# Stepwise replacements in a nanobody against Limosilactobacillus adenylosuccinate synthetase

The target was adenylosuccinate synthetase from Limosilactobacillus.

Target sequence: GHEYCTFTGRPRRVGWFDTVAMRHARRVSGLSVLSLNLLDVLTGLKTVKLCKAYKLDGKVIDYYPASLKELDRCEPVYEEMPGWDEDITGVKKFEDLPVNAQNYLKRVSELSETPLATVSVGADRIQTIIVKDPWEL

Starting nanobody, numbered sequentially like the target: QVQLVESGGGLVQAGGSLRLSCGASGTSFSIHWAGWYRQASGKQRELVASINSGGNALYADSVKGRFTISRDNAKNTVYLQMNSLKPEDTAVYYCKANILIRGDPYSYWGQGTQVTVSS

The predicted pose of the binder on its target:
Amino acid sequence: GHEYCTFTGRPRRVGWFDTVAMRHARRVSGLSVLSLNLLDVLTGLKTVKLCKAYKLDGKVIDYYPASLKELDRCEPVYEEMPGWDEDITGVKKFEDLPVNAQNYLKRVSELSETPLATVSVGADRIQTIIVKDPWEL
Amino acid sequence: QVQLVESGGGLVQAGGSLRLSCGASGTSFSIHWAGWYRQASGKQRELVASINSGGNALYADSVKGRFTISRDNAKNTVYLQMNSLKPEDTAVYYCKANILIRGDPYSYWGQGTQVTVSS
């Protein structure tokens, strides 16, 4: 089945993709593929981020905490990657994305341990890239 | 919350000029990228010009040499100077801004402003 990427943490903190949450969702819900939304929001940043781990009470952890109290104390550990300045809202194929956007998506898929099936590049539902071979990214 | 308001559209003769403004209101944000798009009746919305936080601009081939995008960070405003206008420039023009609010990325669109170029 398909599942969409999800945000974790508090609403104010949900601007960056959380691969810790995604690995957890794969284990507990059987997530088979990712759908990443809102890639076009990242255009223009010098660096783009993803959450690769949490810091809980001074220790770096790579698992999703069992309790909401622990989760509330977690701080994200970000991996930074180069950004892109090109408008992507009209892009229809993965290979036509800027190279840095392609690399970001590959890294998200790699760290989430889940193939990437679709990428949203705009607010309109037709602004969605379908990845032809998610397992070969 | 951030709002984008376009202004400066209107009716102009071919060969004339217009300057569009996109004002961003709100507090505690920075614009890291902005773009002007246009949509002619019955056509797809297309990027016309964009500008990054460092002031580097990109243009569609159809407007290079005629249009200039610029920004005034103190006023949180993005401009599109449109010179040597042609009837084919007639469209609704939209501003898009990608912003950071307390380090989190967001994107906003304006409501659009009509530009009509008569022959």
């Amino acid at each position: 089945g398909h599942e969409y990427c999800t945000f974790t943490g508090r609403p104010r903190r949900v601007g960056w993709f959380d691969t810790v949450a995604m690995r957890h969702a794969r284990r507990v819900s059987g997530l088979s593929v990712l759908s990443l939304n809102l890639l076009d929001v990242l255009t223009g940043l010098k660096t783009v981020k993803l959450c690769k781990a949490y810091k809980l009470d001074g220790k770096v952890i790579d698992y999703y905490p069992a309790s909401l109290k622990e989760l509330d104390r977690c701080e994200p550990v970000y991996e930074e990657m180069p950004g892109w300045d090109e408008d992507i809202t009209g892009v229809k194929k993965f290979e036509d994305l800027p190279v840095n956007a392609q690399n970001y998506l590959k890294r998200v898929s790699e760290l989430s341990e889940t193939p990437l099936a679709t990428v949203s590049v705009g607010a309109d539902r037709i602004q969605t890239i379908i990845v032809k071979d998610p397992w070969e990214l | 919350q951030v709002q984008l308001v376009e202004s400066g559209g209107g009716l102009v003769q071919a060969g004339g000029s217009l300057r569009l403004s996109c004002g961003a209101s709100g507090t505690s944000f920075s614009i890291h990228w902005a773009g002007w798009y246009r949509q002619a009746s019955g056509k797809q919305r297309e990027l016309v010009a964009s500008i990054n936080s460092g002031g580097n601009a990109l243009y569609a081939d159809s407007v290079k040499g005629r249009f200039t995008i610029s920004r005034d960070n103190a006023k949180n405003t993005v401009y599109l100077q449109m010179n040597s206008l042609k009837p084919e420039d007639t469209a609704v023009y939209y501003c898009k801004a990608n912003i950071l609010i307390r380090g989190d990325p967001y994107s906003y669109w304006g409501q659009g402003t009509q530009v009509t170029v008569s022959s």

All complex structures and effects on binding described here were computed, not measured.

## Step 1. P105T

The replacement P105T was made in CDR3 of the starting nanobody, where the proline lay against G15, W16, V41 and L42 of the target. It was predicted to be strongly deleterious, and the starting design remained the running best.

The variant could not be placed reliably on the target, so its contacts were unknown. Proline both restricts the backbone and offers a compact nonpolar ring, and the more flexible, partly polar threonine probably reproduced neither property well.

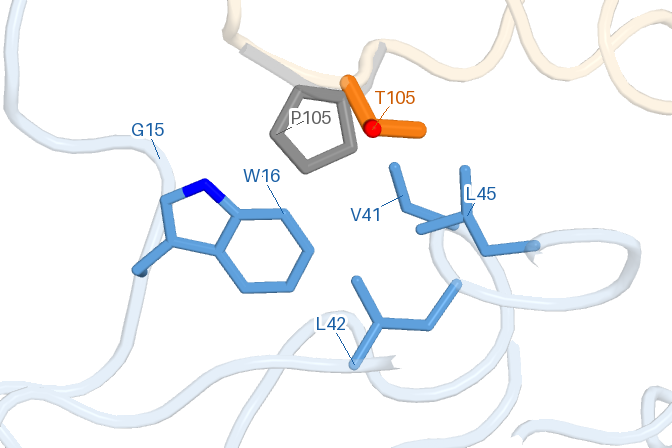
P105T is shown with the variant laid onto the earlier pose, with the old side chain in gray, the new one in orange and target residues G15, W16, V41, L42 and L45 in blue. Dashes in these pictures mark polar contacts in a single prediction; a bond that most other predictions lack is treated as absent in the text.

## Step 2. L100P

L100P altered a CDR3 leucine that made a hydrophobic contact with target L45. The predicted effect was strongly deleterious, and the replacement was discarded.

No dependable binding orientation emerged. Besides shortening the side chain, proline removes a backbone NH and limits backbone rotation, so it may have disturbed the shape of CDR3 as a whole.

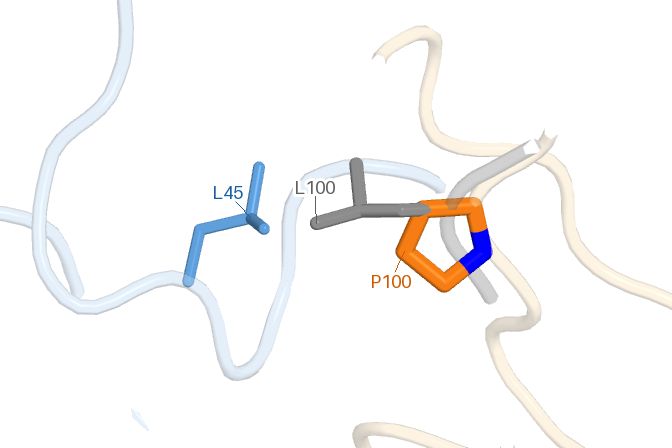
L100P is shown beside target L45, with the variant laid onto the earlier pose.

## Step 3. K96R

In CDR3, K96 formed a salt bridge with D40, a residue in a helical segment of the target. Its replacement by arginine, K96R, was predicted to be neutral, and the running best kept its lysine.

R96 preserved the salt bridge, rested against D40 and hydrogen-bonded to its backbone. Elsewhere, binder P105 lost contact with target V41. Either long, positively charged side chain seemed able to pair with the aspartate, and the additional contacts of arginine brought no net advantage.

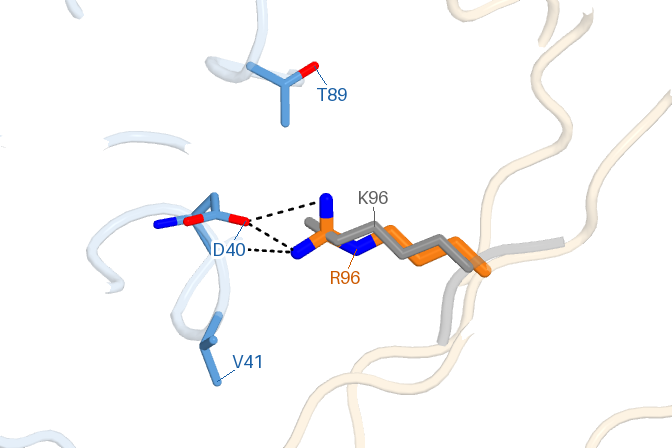
K96R is shown with target residues D40, V41 and T89.

## Step 4. I99V

I99V removed one carbon from a CDR3 side chain that had no persistent contact with the target. This replacement was predicted to be beneficial, and the variant became the running best.

V99 made no lasting contact with the target either, so the contacts did not explain the gain. An indirect effect on the loop was possible, since the position lay next to binder N98, which hydrogen-bonded to the target backbone.

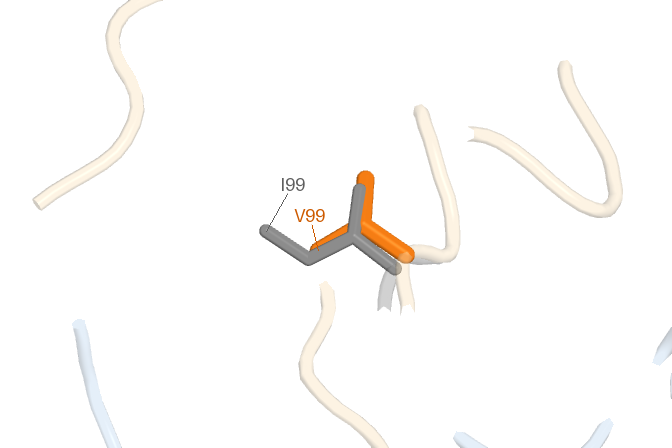
I99V is shown with no target residue close enough to be drawn.

## Step 5. K96N

On the running best, now carrying V99, K96N exchanged the CDR3 lysine that paired with target D40 for asparagine. The change was predicted to be strongly deleterious and was not carried forward.

The modelled complex was too uncertain for contacts to be assigned. Asparagine is shorter than lysine and uncharged, so it cannot form the salt bridge. Together with the tolerance of arginine, this suggested that the position needed a positive charge with enough reach to meet D40.

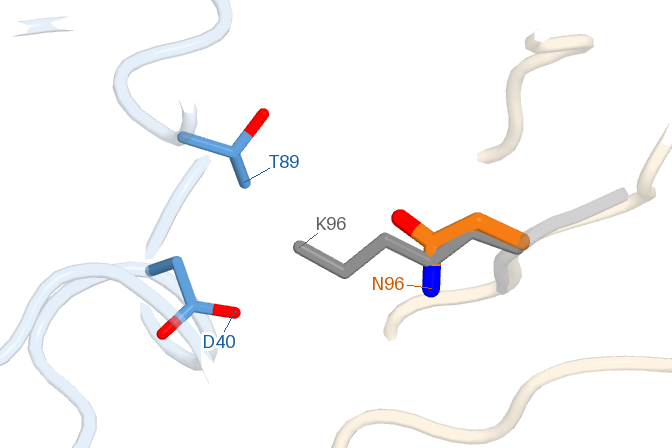
K96N is shown with target residues D40 and T89, with the variant laid onto the earlier pose.

## Step 6. H32Y

H32Y was introduced in CDR1, where the histidine hydrogen-bonded to the backbone of target T43 and lay against the adjoining loop residues G44 and L45. The replacement was predicted to be beneficial, giving a new running best with both Y32 and V99.

Y32 retained the packing on G44 and L45, but its hydrogen bond went to the backbone of target V41 instead. The larger ring may have covered the exposed glycine and leucine more effectively while reaching farther with its hydroxyl. The gain came despite two losses in CDR3: the backbone hydrogen bond from binder G103 to target W16, and a contact between binder D104 and target G15.

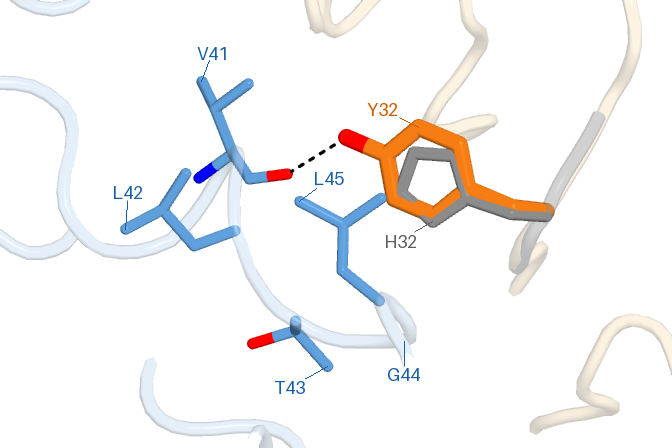
H32Y is shown with target residues V41, L42, T43, G44 and L45.

## Step 7. L58H

The CDR2 residue L58, which only grazed the acidic target residues D85 and E86, was changed in L58H. The prediction was neutral, leaving the running best as it stood.

H58 had no consistent contact with the target, although binder K96 gained a hydrogen bond to the backbone of target D40. The leucine had probably contributed little, and placing a polar ring near the acidic loop was not enough to create a useful interaction.

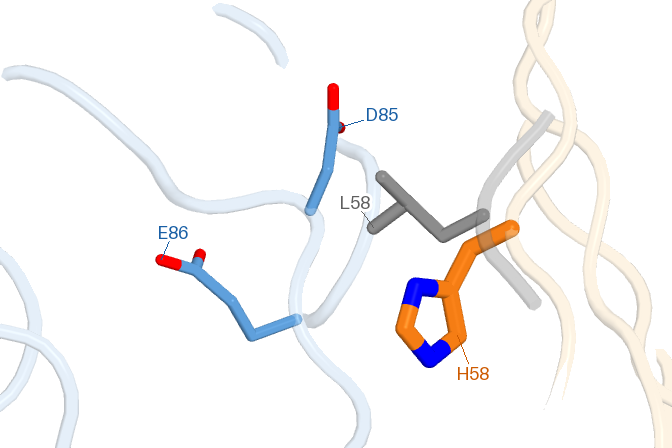
L58H is shown with target residues D85 and E86.

## Step 8. N56T

N56T exchanged one small polar residue for another at a CDR2 position without sustained target contact. It was predicted to be neutral and was not retained.

T56 likewise stayed clear of the target. The position appeared to lie outside the binding surface, where this modest change in shape mattered little.

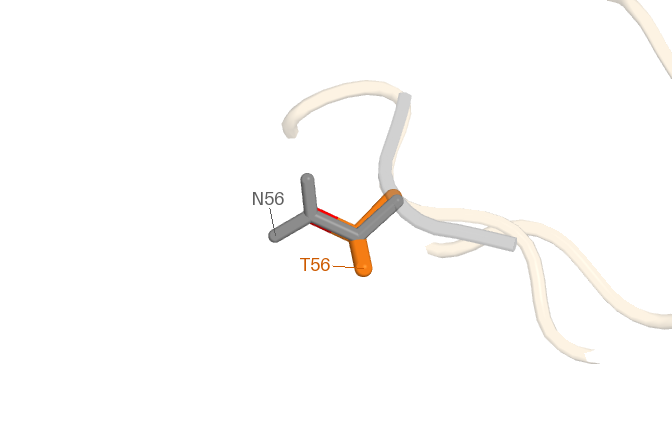
N56T is shown with no target residue near enough to appear.

## Step 9. Y106I

Y106I put a branched aliphatic side chain in place of a CDR3 tyrosine that made only marginal contact with target V41. With a predicted effect that was neutral, the variant did not displace the running best.

I106 touched V41 just as lightly, while the neighboring binder residue P105 gained contact with target L45. Neither the aromatic ring nor the hydroxyl of Y106 therefore seemed important to the interface.

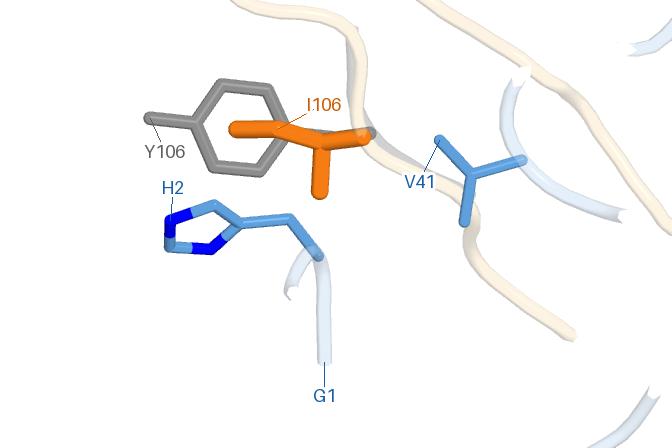
Y106I is shown with target residues G1, H2 and V41.

## Step 10. L100I

L100I replaced the CDR3 leucine with its isomer at a position that, in the running best, only brushed target L45. This change was predicted to be neutral, and L100 was kept.

I100 made the same slight contact with L45. The tolerance of isoleucine, and the weakness of the contact by this stage, suggested that the earlier proline had been costly mainly through its effect on the backbone, although the two were tested in different backgrounds.

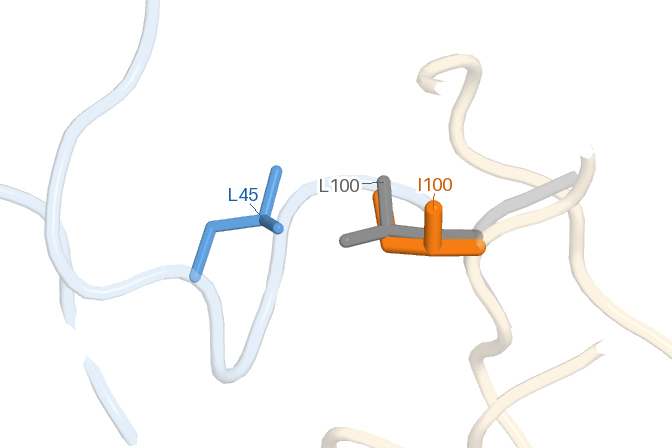
L100I is shown beside target L45.

## Step 11. P105R

P105R placed arginine at the CDR3 position whose proline now rested on target W16 and V41. A strongly deleterious effect was predicted, and the proline stayed.

The prediction did not settle on a credible complex. A long, charged side chain was probably a poor match for this nonpolar patch. Because the much smaller threonine had also been unfavorable, bulk alone was an unlikely explanation, and both results pointed to the rigidity or close fit of the proline ring.

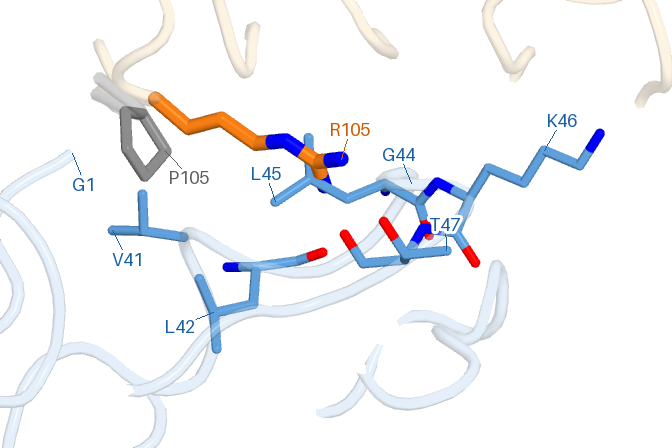
P105R is shown with target residues G1, V41, L42, G44, L45, K46 and T47, with the variant laid onto the earlier pose.

## Step 12. N52H

In CDR2, N52 both contacted and hydrogen-bonded to D85 in a target loop. The replacement N52H was predicted to be deleterious, so the running best was unchanged.

H52 still lay against D85, but the hydrogen bond was gone. Histidine can donate a hydrogen bond, yet its ring presents the donor at a different distance and angle from an asparagine amide. That mismatch probably accounted for the decline.

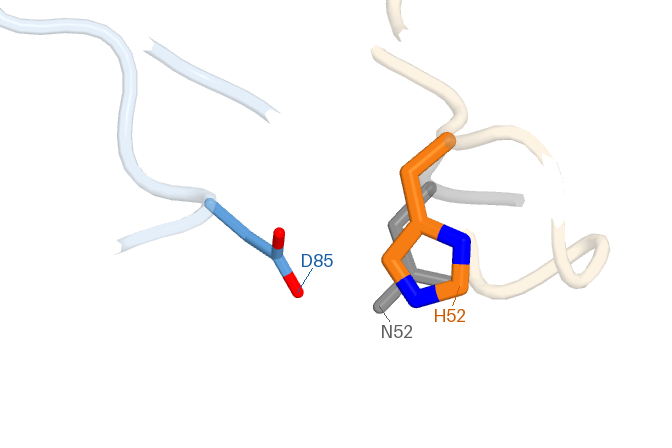
N52H is shown beside target D85.

## Step 13. N98T

N98T altered the CDR3 asparagine that hydrogen-bonded to the backbone of target D40, V41 and T43 and also packed against V41. It was predicted to be strongly deleterious and was set aside.

No trustworthy pose was obtained for the variant. An asparagine amide can donate and accept hydrogen bonds through separate atoms, which suits a stretch of exposed backbone. The single hydroxyl on the shorter, branched threonine probably could not span the same partners.

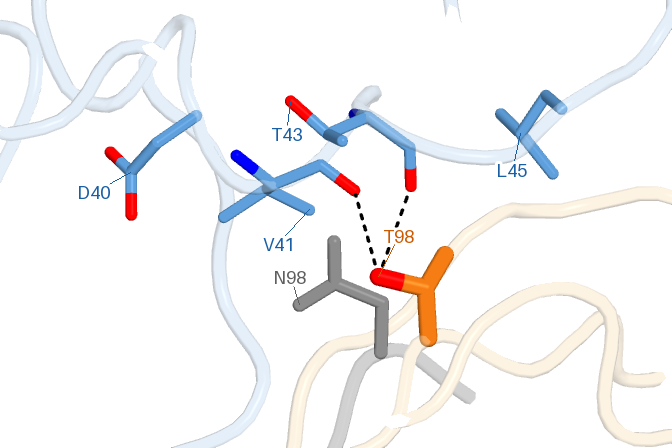
N98T is shown with target residues D40, V41, T43 and L45.

## Step 14. G103H

G103H added a side chain to a CDR3 glycine that had only a glancing contact with target W16. The effect was predicted to be neutral, and the running best retained G103.

H103 remained only loosely in touch with W16, and binder L58 gained a contact with target E86. The loop apparently had room for a ring here but gained nothing from it.

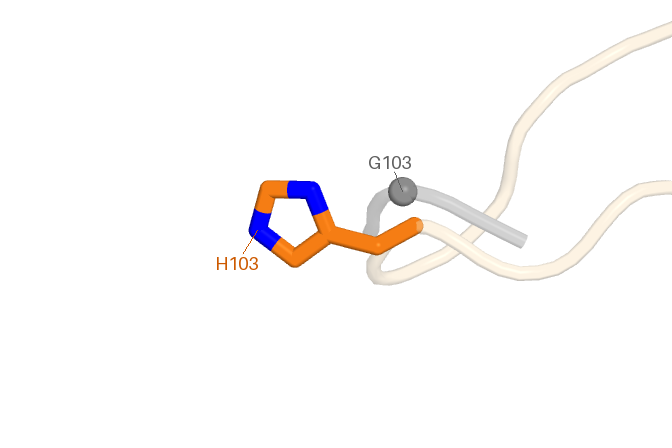
G103H is shown with no target residue within drawing range.

## Step 15. K96N

K96N was made again, now in the running best carrying Y32 as well as V99, where the CDR3 lysine still formed its salt bridge with target D40. The replacement was predicted to be strongly deleterious and was not adopted.

This time a pose was obtained, but the nanobody had shifted. N96 had no stable target contact, and binder W33 no longer packed against target D87. The salt bridge thus appeared to help fix the orientation of the whole nanobody, a role for which Y32 did not compensate.

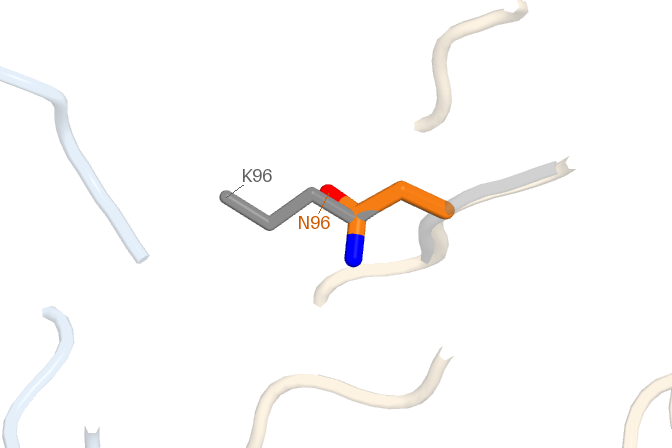
K96N is shown with the old binder laid onto the new pose and no target residue close enough to be drawn.

## The overall best design

The overall best design carried I99V and H32Y. It was predicted to be a large improvement on the starting nanobody, and its interface was modelled with confidence.

Final sequence: QVQLVESGGGLVQAGGSLRLSCGASGTSFSIYWAGWYRQASGKQRELVASINSGGNALYADSVKGRFTISRDNAKNTVYLQMNSLKPEDTAVYYCKANVLIRGDPYSYWGQGTQVTVSS

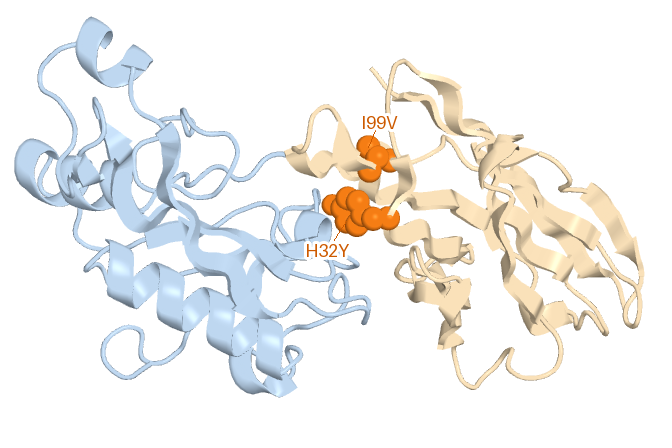
The whole final complex is shown with the target in pale blue, the binder in pale orange and the side chains that differ from the start as orange spheres.

## What the target wanted from a binder

Along the target segment from D40 to L45, the predictions favored a long cationic side chain at binder position 96, either lysine or arginine, to pair with D40. They also favored asparagine at 98 to engage the target backbone, and tyrosine over histidine at 32 to cover G44 and L45 while bonding to the backbone of V41. Proline was preferred at 105, against target W16 and V41, with binder S107 also touching V41.

At the acidic target loop, the predictions favored asparagine over histidine at binder position 52 as a hydrogen-bond partner for D85. Binder W33 bridged the two regions, packing on target T43, G44 and D87 and bonding to the backbone of D85. The framework residues Y37 and L47 packed on target D87, with Y37 adding a hydrogen bond. These three positions and S107 were never varied, so their preferences remained untested.

Away from the main contacts, valine was favored over isoleucine at binder position 99, while positions 56, 58, 103 and 106 each tolerated the one replacement tried, and 100 tolerated isoleucine. The predictions argued against removing the charge at 96, giving up the amides at 52 and 98, replacing the proline at 105 or introducing one at 100.